The target is a DUF2383 domain-containing protein from Niabella, and the sequence here may be just one domain of it. The site is mostly helical, a patch of aromatic and aliphatic side chains with charged residues alongside.

Target sequence: MHPTDNTIQETEALNDLLQINMDKITLYEKLKRYCAGCYLAEIIEELIQQSRSFVEVLRSCIPETAYNNPGVLSHTIYRLWNDLRALYSVNETLGLLAALEYNEDATIRAYEIVLSDLFQNDALCSLLKHQKELLLNNQKTIRLLQLPGKTPDQ

The starting design is a 91-residue helical minibinder: SSALEYLRYGAEKHVEYLEKQKPPVSREAARYLREGLRGLFRRLGIDEDDIEYFMEKLREVRDSPQEERRELMIEVLKEVAKLLRRLEEEQ

Predicted starting complex, target first:
Amino acid sequence: MHPTDNTIQETEALNDLLQINMDKITLYEKLKRYCAGCYLAEIIEELIQQSRSFVEVLRSCIPETAYNNPGVLSHTIYRLWNDLRALYSVNETLGLLAALEYNEDATIRAYEIVLSDLFQNDALCSLLKHQKELLLNNQKTIRLLQLPGKTPDQ
Amino acid sequence: SSALEYLRYGAEKHVEYLEKQKPPVSREAARYLREGLRGLFRRLGIDEDDIEYFMEKLREVRDSPQEERRELMIEVLKEVAKLLRRLEEEQ
């Protein structure tokens, strides 16, 4: 409901998800640069816009005084491993799809952890479950694109 | 503390990924890990001699021939995990 009703623990969890979505945007902007074909760049752009909308919603749930107080070290560690996974094999379409899949999976896992741990706020849980449902749809789309014969005609 | 565990966990998951999926490892990945670990190790208060050891090892990974790079990266990540496990036990 009103952002000022959230506990300290809920605010910290929301900040974690906020930072994860911002990091995803930053990574996907980098990955878009490796796209030679137009269809994958469009998919990545849609994923970026989805995460931007998630960021806007999550910010509305967090007091401004808390925006920059996530576990900053834990965020830096998460970003290191997440970006590294994406950078191994960025030169080919299948490598880019695998990087997107890994990141969507990692984001989904973060939402699952937050949802499972400590929320007693029904409105907040419904909001995060909705965002997770959209992430699960991303996962399905990316996995289908990796199947033989599923790549759209160029 | 939990940062050490988080960093160690990621190293171990990357070892698992590299061993099972056997992707190529780009020079960019080696460079990125080197710069990122330098900063993180300093923030975690890891001894400068250990930091310089790993920075040299990762430079060697970056500069290795492509066909050797994955195995060298696996070795470095295992050593990182061992250091972090040892530091966790000291807490």
């Amino acid at each position: 409901m009103h952002p000022t009703d959230n506990t300290i623990q809920e605010t910290e969890a929301l900040n974690d998800l906020l930072q994860i979505n911002m990091d995803k945007i930053t990574l996907y902007e980098k990955l878009k640069r490796y796209c030679a074909g137009c269809y994958l760049a469009e998919i990545i752009e849609e994923l970026i816009q989805q995460s931007r909308s998630f960021v806007e919603v999550l910010r509305s749930c967090i007091p401004e005084t808390a925006y920059n107080n996530p576990g900053v070290l834990s965020h830096t560690i998460y970003r290191l491993w997440n970006d590294l996974r994406a950078l191994y094999s960025v030169n080919e379409t299948l490598g880019l799809l695998a990087a997107l899949e890994y990141n969507e999976d990692a984001t989904i896992r973060a939402y699952e952890i937050v949802l499972s741990d400590l929320f007693q706020n029904d409105a907040l849980c419904s909001l995060l479950k909705h965002q997770k449902e959209l992430l699960l749809n991303n996962q399905k789309t990316i996995r289908l694109l990796q199947l033989p014969g599923k790549t759209p005609d160029q | 503390s939990s940062a050490l565990e988080y960093l160690r966990y990621g190293a171990e998951k990357h070892v698992e990924y590299l061993e099972k999926q056997k992707p190529p490892v780009s020079r960019e990945a080696a460079r990125y890990l080197r710069e990122g670990l330098r900063g993180l190790f300093r923030r975690l208060g890891i001894d400068e001699d250990d930091i310089e050891y790993f920075m040299e090892k990762l430079r060697e990974v970056r500069d290795s021939p492509q066909e050797e790079r994955r195995e060298l990266m696996i070795e470095v990540l295992k050593e990182v995990a061992k250091l972090l496990r040892r530091l966790e036990e000291e807490q």

All structures and binding effects below are computed predictions, and none is an experimental finding. Each variant makes one swap in the binder and is compared with the reference, meaning the best design up to that point.

## Pro24→Asn

Binder Pro24 sits in a loop and only grazes target Tyr88 and Ser89. The swap is annotated as roughly neutral for predicted affinity, so the starting design remains the reference. Asn24 brushes the same residues just as lightly, which suggests that neither side chain contributes much to the interface.

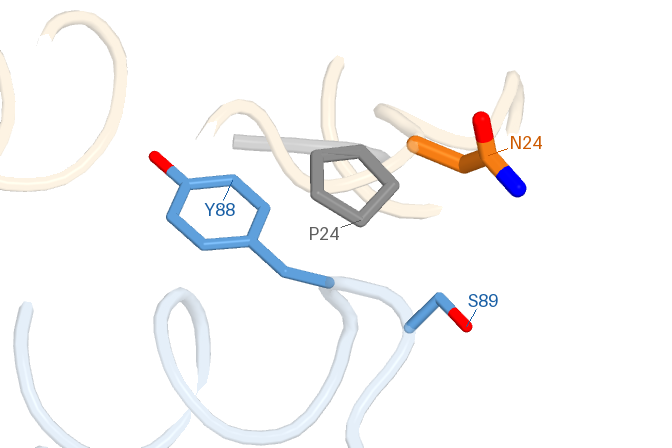
Pro24→Asn beside target Tyr88 and Ser89, with the old side chain in gray, the new one in orange and target residues in blue. Only one of the repeated predictions is pictured each time, with dashes for its possible hydrogen bonds; only those that persist from model to model count as bonds in the text.

## Met73→Arg

Met73, on binder helix 4, has no consistent contact with the target. The computed verdict on this variant is an improved binder, and Arg73 is carried forward.

The arginine hydrogen-bonds to target Tyr88. Its long side chain ends in a group rich in donors, a plausible match for a tyrosine hydroxyl. Elsewhere, binder Leu7 and His14 lose backbone-mediated hydrogen bonds with target Trp81, and His14 comes away from target Arg85. The new bond apparently outweighs those losses.

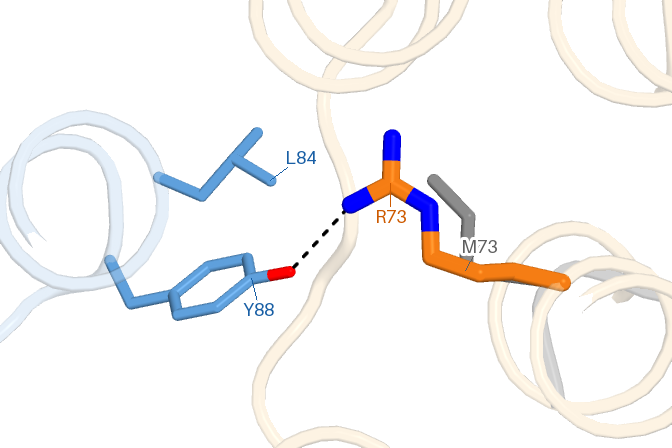
Met73→Arg near target Leu84 and Tyr88, with the old binder overlaid on the new pose.

## Tyr9→Phe

On binder helix 1, Tyr9 hydrogen-bonds to the backbone of target Asp105 and rests against Ala106 and Arg109. Built from the reference, the Phe9 variant is predicted to be the stronger binder and takes its place.

The ring keeps both packing partners and now lies against Asp105 without a hydrogen bond. A hydroxyl must shed water to enter an interface, and this one's bond may not have repaid that cost.

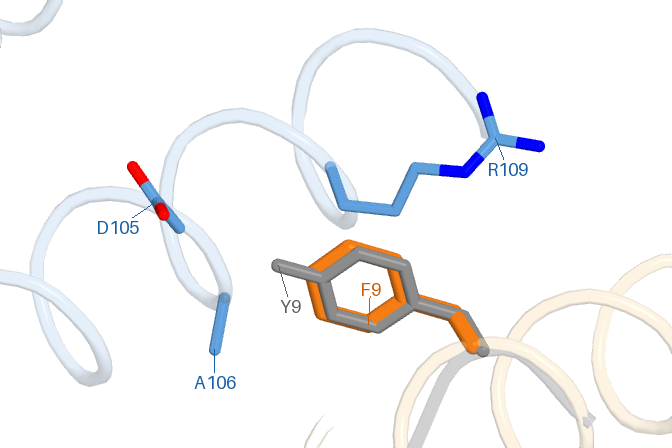
Tyr9→Phe with target Asp105, Ala106 and Arg109.

## Tyr32→Phe

Tyr32, on binder helix 2, lies across target Leu80, Asp83, Leu84 and Leu87, and hydrogen-bonds to Asp83. Following the swap, the complex shows essentially unchanged predicted binding, and the reference keeps tyrosine.

Phe32 covers the same residues without the hydrogen bond, while binder Leu77 loses touch with target Trp81. The ring's fit among the leucines probably matters more here than the hydroxyl.

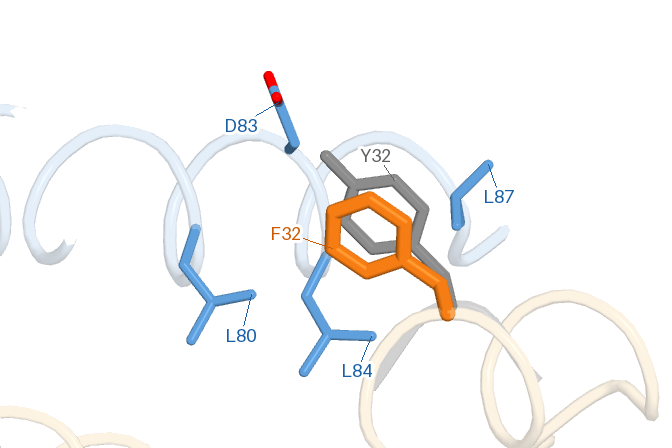
Tyr32→Phe against target Leu80, Asp83, Leu84 and Leu87.

## Leu33→Arg

Next along binder helix 2, Leu33 nestles against target Trp81 and Leu84. The prediction marks this swap as strongly affinity-reducing, so Leu33 stays.

The variant cannot be placed reliably on the target, leaving its contacts unknown. A likely explanation is that a long, charged side chain is costly to bury against such a greasy surface.

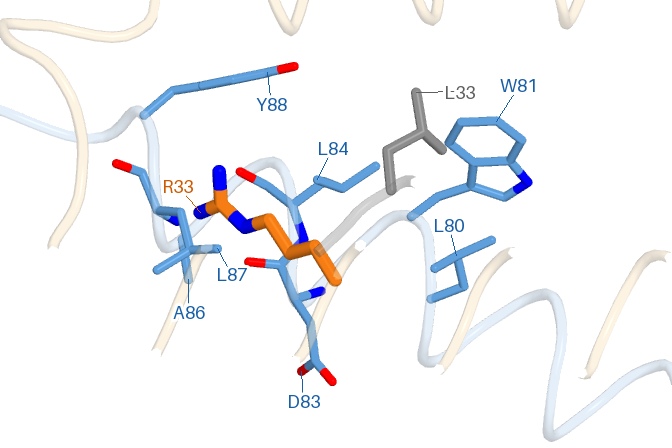
Leu33→Arg overlaid on the earlier design's pose, near target Leu80, Trp81 and Leu84.

## Leu33→Val

This swap shortens the same binder leucine, which touches target Trp81 and Leu84, while keeping it hydrophobic. The modelled verdict is a severely impaired binder, and the reference is unchanged.

Val33 still meets Leu84 but no longer reaches Trp81. Binder Leu40 picks up target Leu80, while binder Glu28 loses target Leu87. Together with the arginine result, this suggests that the position needs leucine's reach and shape as well as a nonpolar surface. Valine's lower helix propensity may add to the penalty.

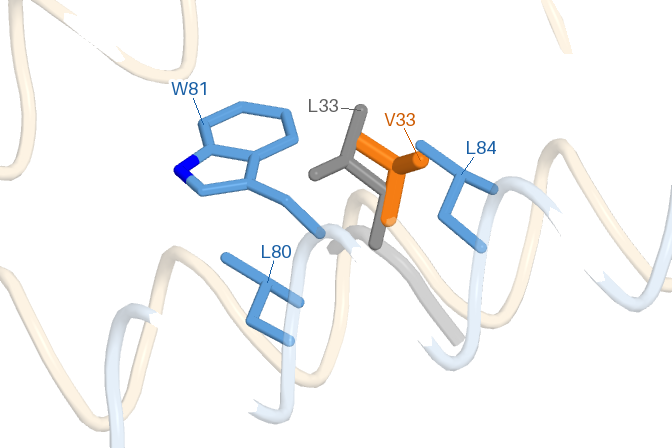
Leu33→Val with target Leu80, Trp81 and Leu84.

## Arg73→Lys

Arg73 on binder helix 4 hydrogen-bonds to target Tyr88, and lysine carries the same charge. Set against the reference, the lysine variant is predicted to be the weaker binder, so arginine is retained.

Lys73 also bonds to Tyr88, but binder Ala29 loses its contact with that ring. Charge and a hydrogen bond therefore seem to be only part of the story. Arginine's flat, longer-reaching tip may hold the tyrosine in a better position for its other partners.

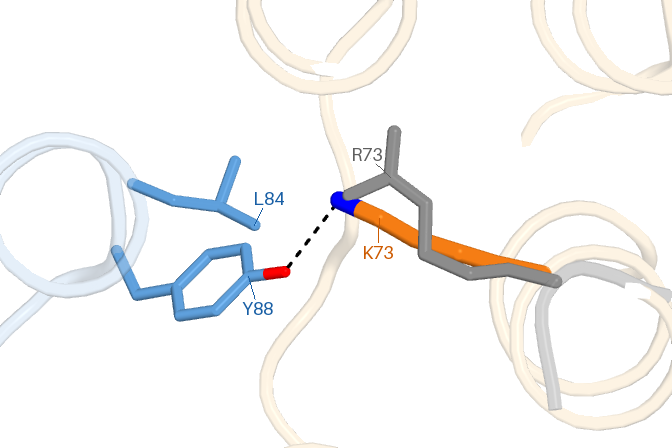
Arg73→Lys beside target Leu84 and Tyr88.

## His14→Trp

His14, on binder helix 1, sits among target Trp81, Leu84 and Tyr88 and hydrogen-bonds to Tyr88. After the swap, the modelled complex shows greatly impaired binding, and His14 is kept.

Trp14 touches the same residues plus target Arg85, and binder Leu40 gains target Leu80. However, neither position 14 nor binder Arg73 now hydrogen-bonds to Tyr88. The bulky indole probably disrupts that polar arrangement, at a cost the added packing cannot cover.

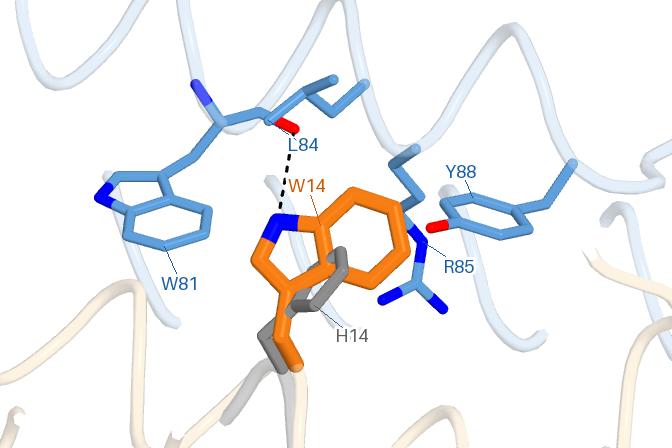
His14→Trp among target Trp81, Leu84, Arg85 and Tyr88.

## Pro23→Trp

Binder Pro23 leans on target Tyr88 from the loop between helices 1 and 2. The annotation for this swap is a large drop in predicted affinity, and it is not adopted.

No dependable bound arrangement emerges, so there are no new contacts to interpret. Tryptophan may be too large for the space beside Tyr88, and removing proline may also loosen the loop.

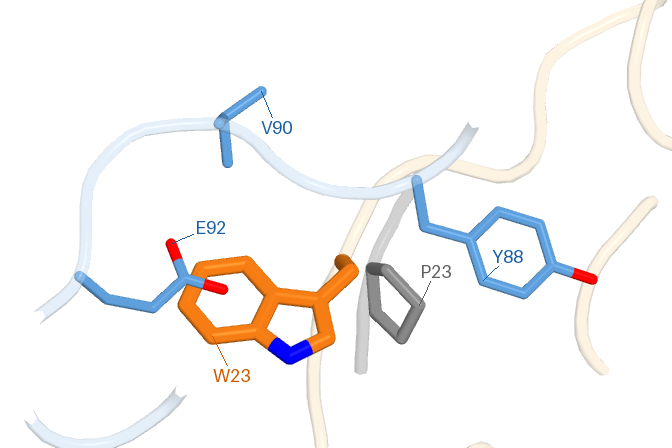
Pro23→Trp superimposed on the earlier design's pose, with target Tyr88, Val90 and Glu92.

## Tyr6→Phe

Tyr6, on binder helix 1, contacts target Ser74, Ile77, Tyr78, Arg109, Ala110 and Ile113, and hydrogen-bonds to the backbone of Ala106. For this variant the predicted verdict is an impaired binder, so Tyr6 remains.

Phe6 keeps the packing and adds target Ile20, but cannot form the hydrogen bond. This hydroxyl appears to earn its place, perhaps by fixing the ring's position between the target's helices.

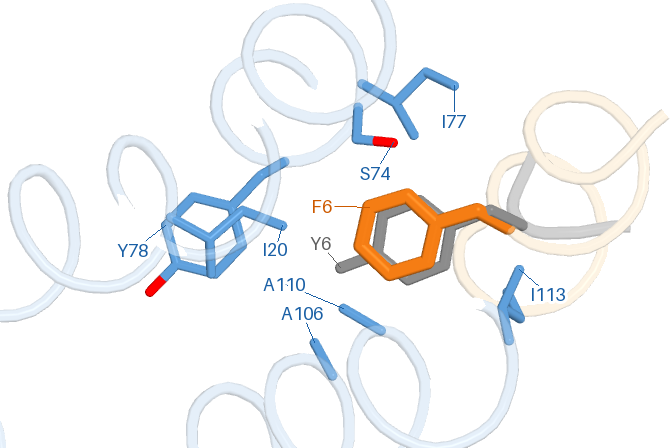
Tyr6→Phe with target Ile20, Ser74, Ile77, Tyr78, Ala106, Ala110 and Ile113.

## Lys13→Glu

Lys13, on binder helix 1, lies against target Tyr102 and forms a salt bridge with Asp105, while also sitting near the target's positively charged Arg143. Made from the reference, the Glu13 variant is expected to be by far the weaker binder and is set aside.

Its position on the target is too uncertain to read contacts from. Reversing the charge would replace attraction to Asp105 with repulsion, which presumably matters more than any benefit near Arg143.

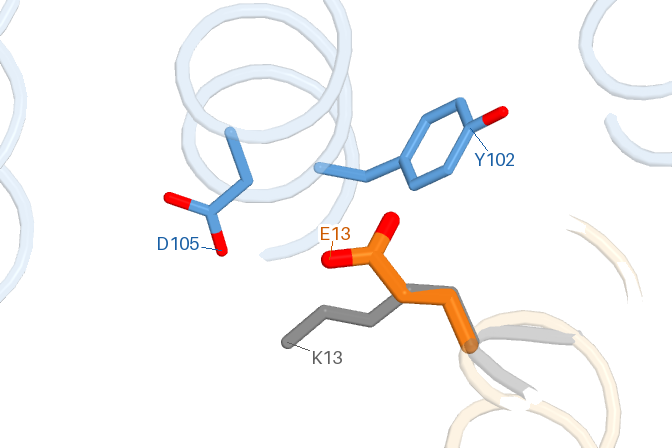
Lys13→Glu placed on the earlier design's pose, beside target Tyr102 and Asp105.

## Glu88→Met

Binder Glu88, near the end of helix 4, makes no lasting contact with the target. Following the swap, the complex shows improved predicted binding, and this variant becomes the reference.

Met88 has no regular target partner either, although binder Tyr6 now hydrogen-bonds to target Asp16. Direct contacts do not explain the gain. An indirect effect on the binder's helix packing or charge balance is possible.

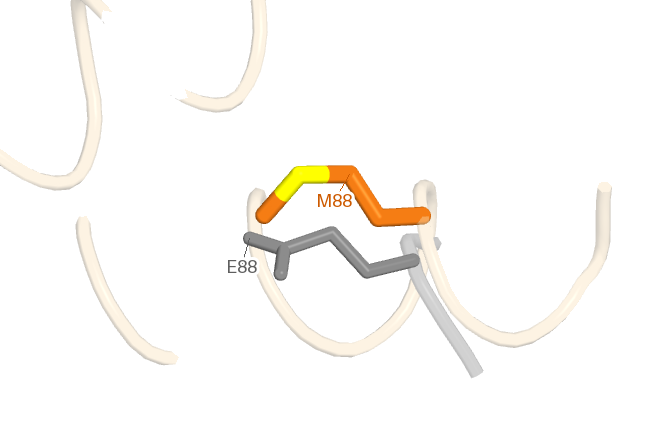
Glu88→Met, with no target residue near enough to be drawn.

## Tyr6→Phe in the Met88 background

In the new reference, binder Tyr6 hydrogen-bonds to target Asp16 and fits against it and Ile20, Ser74, Ile77, Tyr78, Ala110 and Ile113. The computed annotation for the swap is affinity-reducing, and tyrosine stays.

Phe6 gains target Ala106 but loses Asp16, Ile20 and Ser74. The hydroxyl has a different partner in each background, yet removing it hurts in both, which supports the idea that this pocket favors a ring with a polar tip.

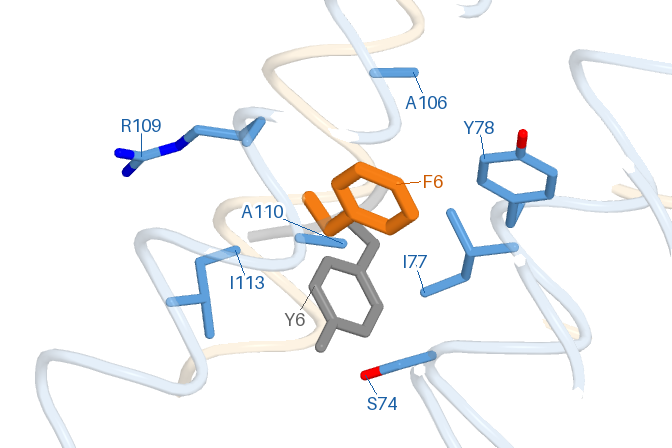
Tyr6→Phe with target Ser74, Ile77, Tyr78, Ala106, Arg109, Ala110 and Ile113.

## Phe9→Tyr

Binder Phe9 rests on target Asp105, Ala106 and Arg109, and this swap restores the starting residue. The verdict from the prediction is a much poorer binder, so Phe9 is retained.

Tyr9 again trades packing against Asp105 for a hydrogen bond to its backbone, and binder Tyr6 loses its bond to target Asp16. Both directions of the swap favor phenylalanine. Accommodating the hydroxyl may nudge helix 1 away from its best fit.

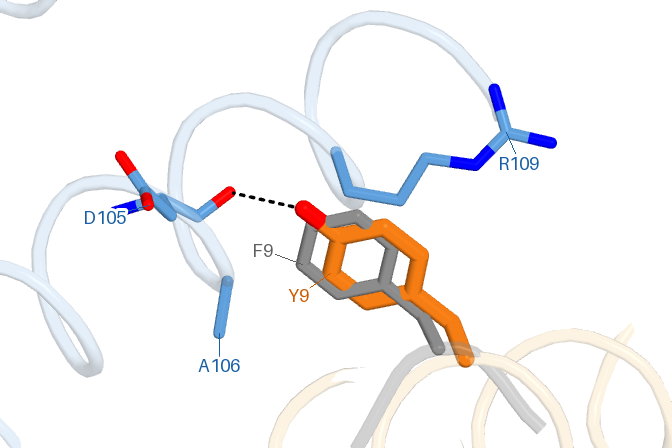
Phe9→Tyr beside target Asp105, Ala106 and Arg109.

## Pro23→Ala

Here a small residue replaces the binder's loop proline, which sits against target Tyr88. Compared with the reference, this variant is modelled as a far weaker binder, and proline stays.

Ala23 hardly reaches Tyr88, and the bond between binder Tyr6 and target Asp16 disappears. Since both a larger and a smaller residue fare badly, proline probably supplies something specific: a ring that fits against tyrosine, a rigid loop, or both.

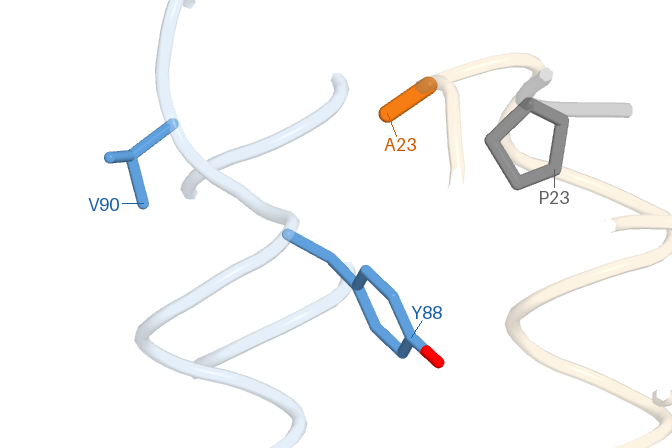
Pro23→Ala near target Tyr88 and Val90.

## Ala11→Leu

Ala11, on binder helix 1, sits against target Trp81. With leucine in its place, the complex shows sharply impaired predicted binding, and the reference stands.

The variant yields no trustworthy bound structure. Alanine's methyl group probably fills the available room, so leucine would crowd the tryptophan or the binder's own core despite being hydrophobic.

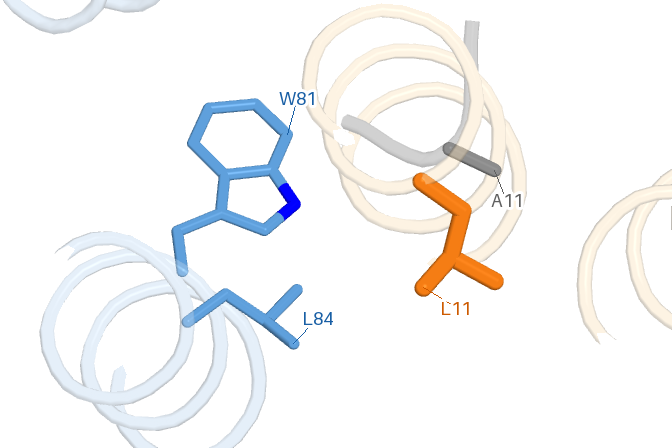
Ala11→Leu with target Trp81 and Leu84.

## The resulting design

The best design carries Met73→Arg, Tyr9→Phe and Glu88→Met. It is predicted to bind far better than the starting design, and its interface is modelled with confidence.

Final sequence: SSALEYLRFGAEKHVEYLEKQKPPVSREAARYLREGLRGLFRRLGIDEDDIEYFMEKLREVRDSPQEERRELRIEVLKEVAKLLRRLMEEQ

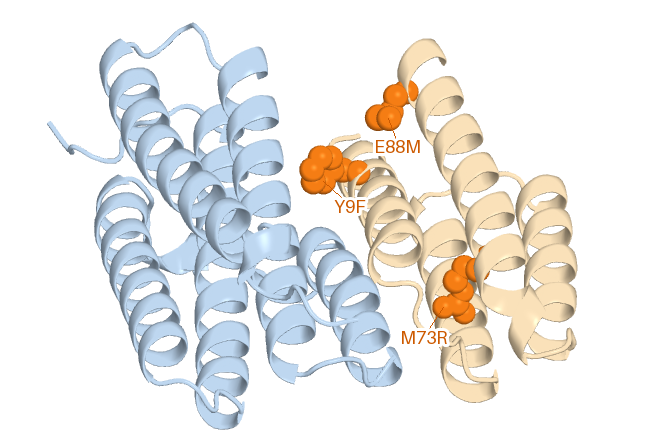
The whole final complex, with the target in pale blue, the binder in pale orange and side chains that differ from the start as orange spheres.

## What this target wants from a binder

Around target Trp81 and Leu84, the predictions favor closely sized nonpolar side chains: a small alanine at binder position 11 and a leucine at 33. Binder position 32 accepts either tyrosine or phenylalanine against the neighboring leucines. Target Tyr88 is best served by packing from binder Pro23 and hydrogen bonds from binder His14 and Arg73, with arginine preferred over lysine.

Along binder helix 1, the predictions favor tyrosine with its hydroxyl at 6, phenylalanine at 9, and a positive lysine at 13 facing target Asp105. Methionine is preferred to glutamate at binder position 88, for reasons that remain unclear.

The binder changes they disfavor are added bulk at 11 or 14, a charged or shorter side chain at 33, a negative charge at 13, and replacing Pro23. Each hydroxyl needs judging in its own setting, since removing one is predicted to help at 9, hurt at 6 and make little difference at 32.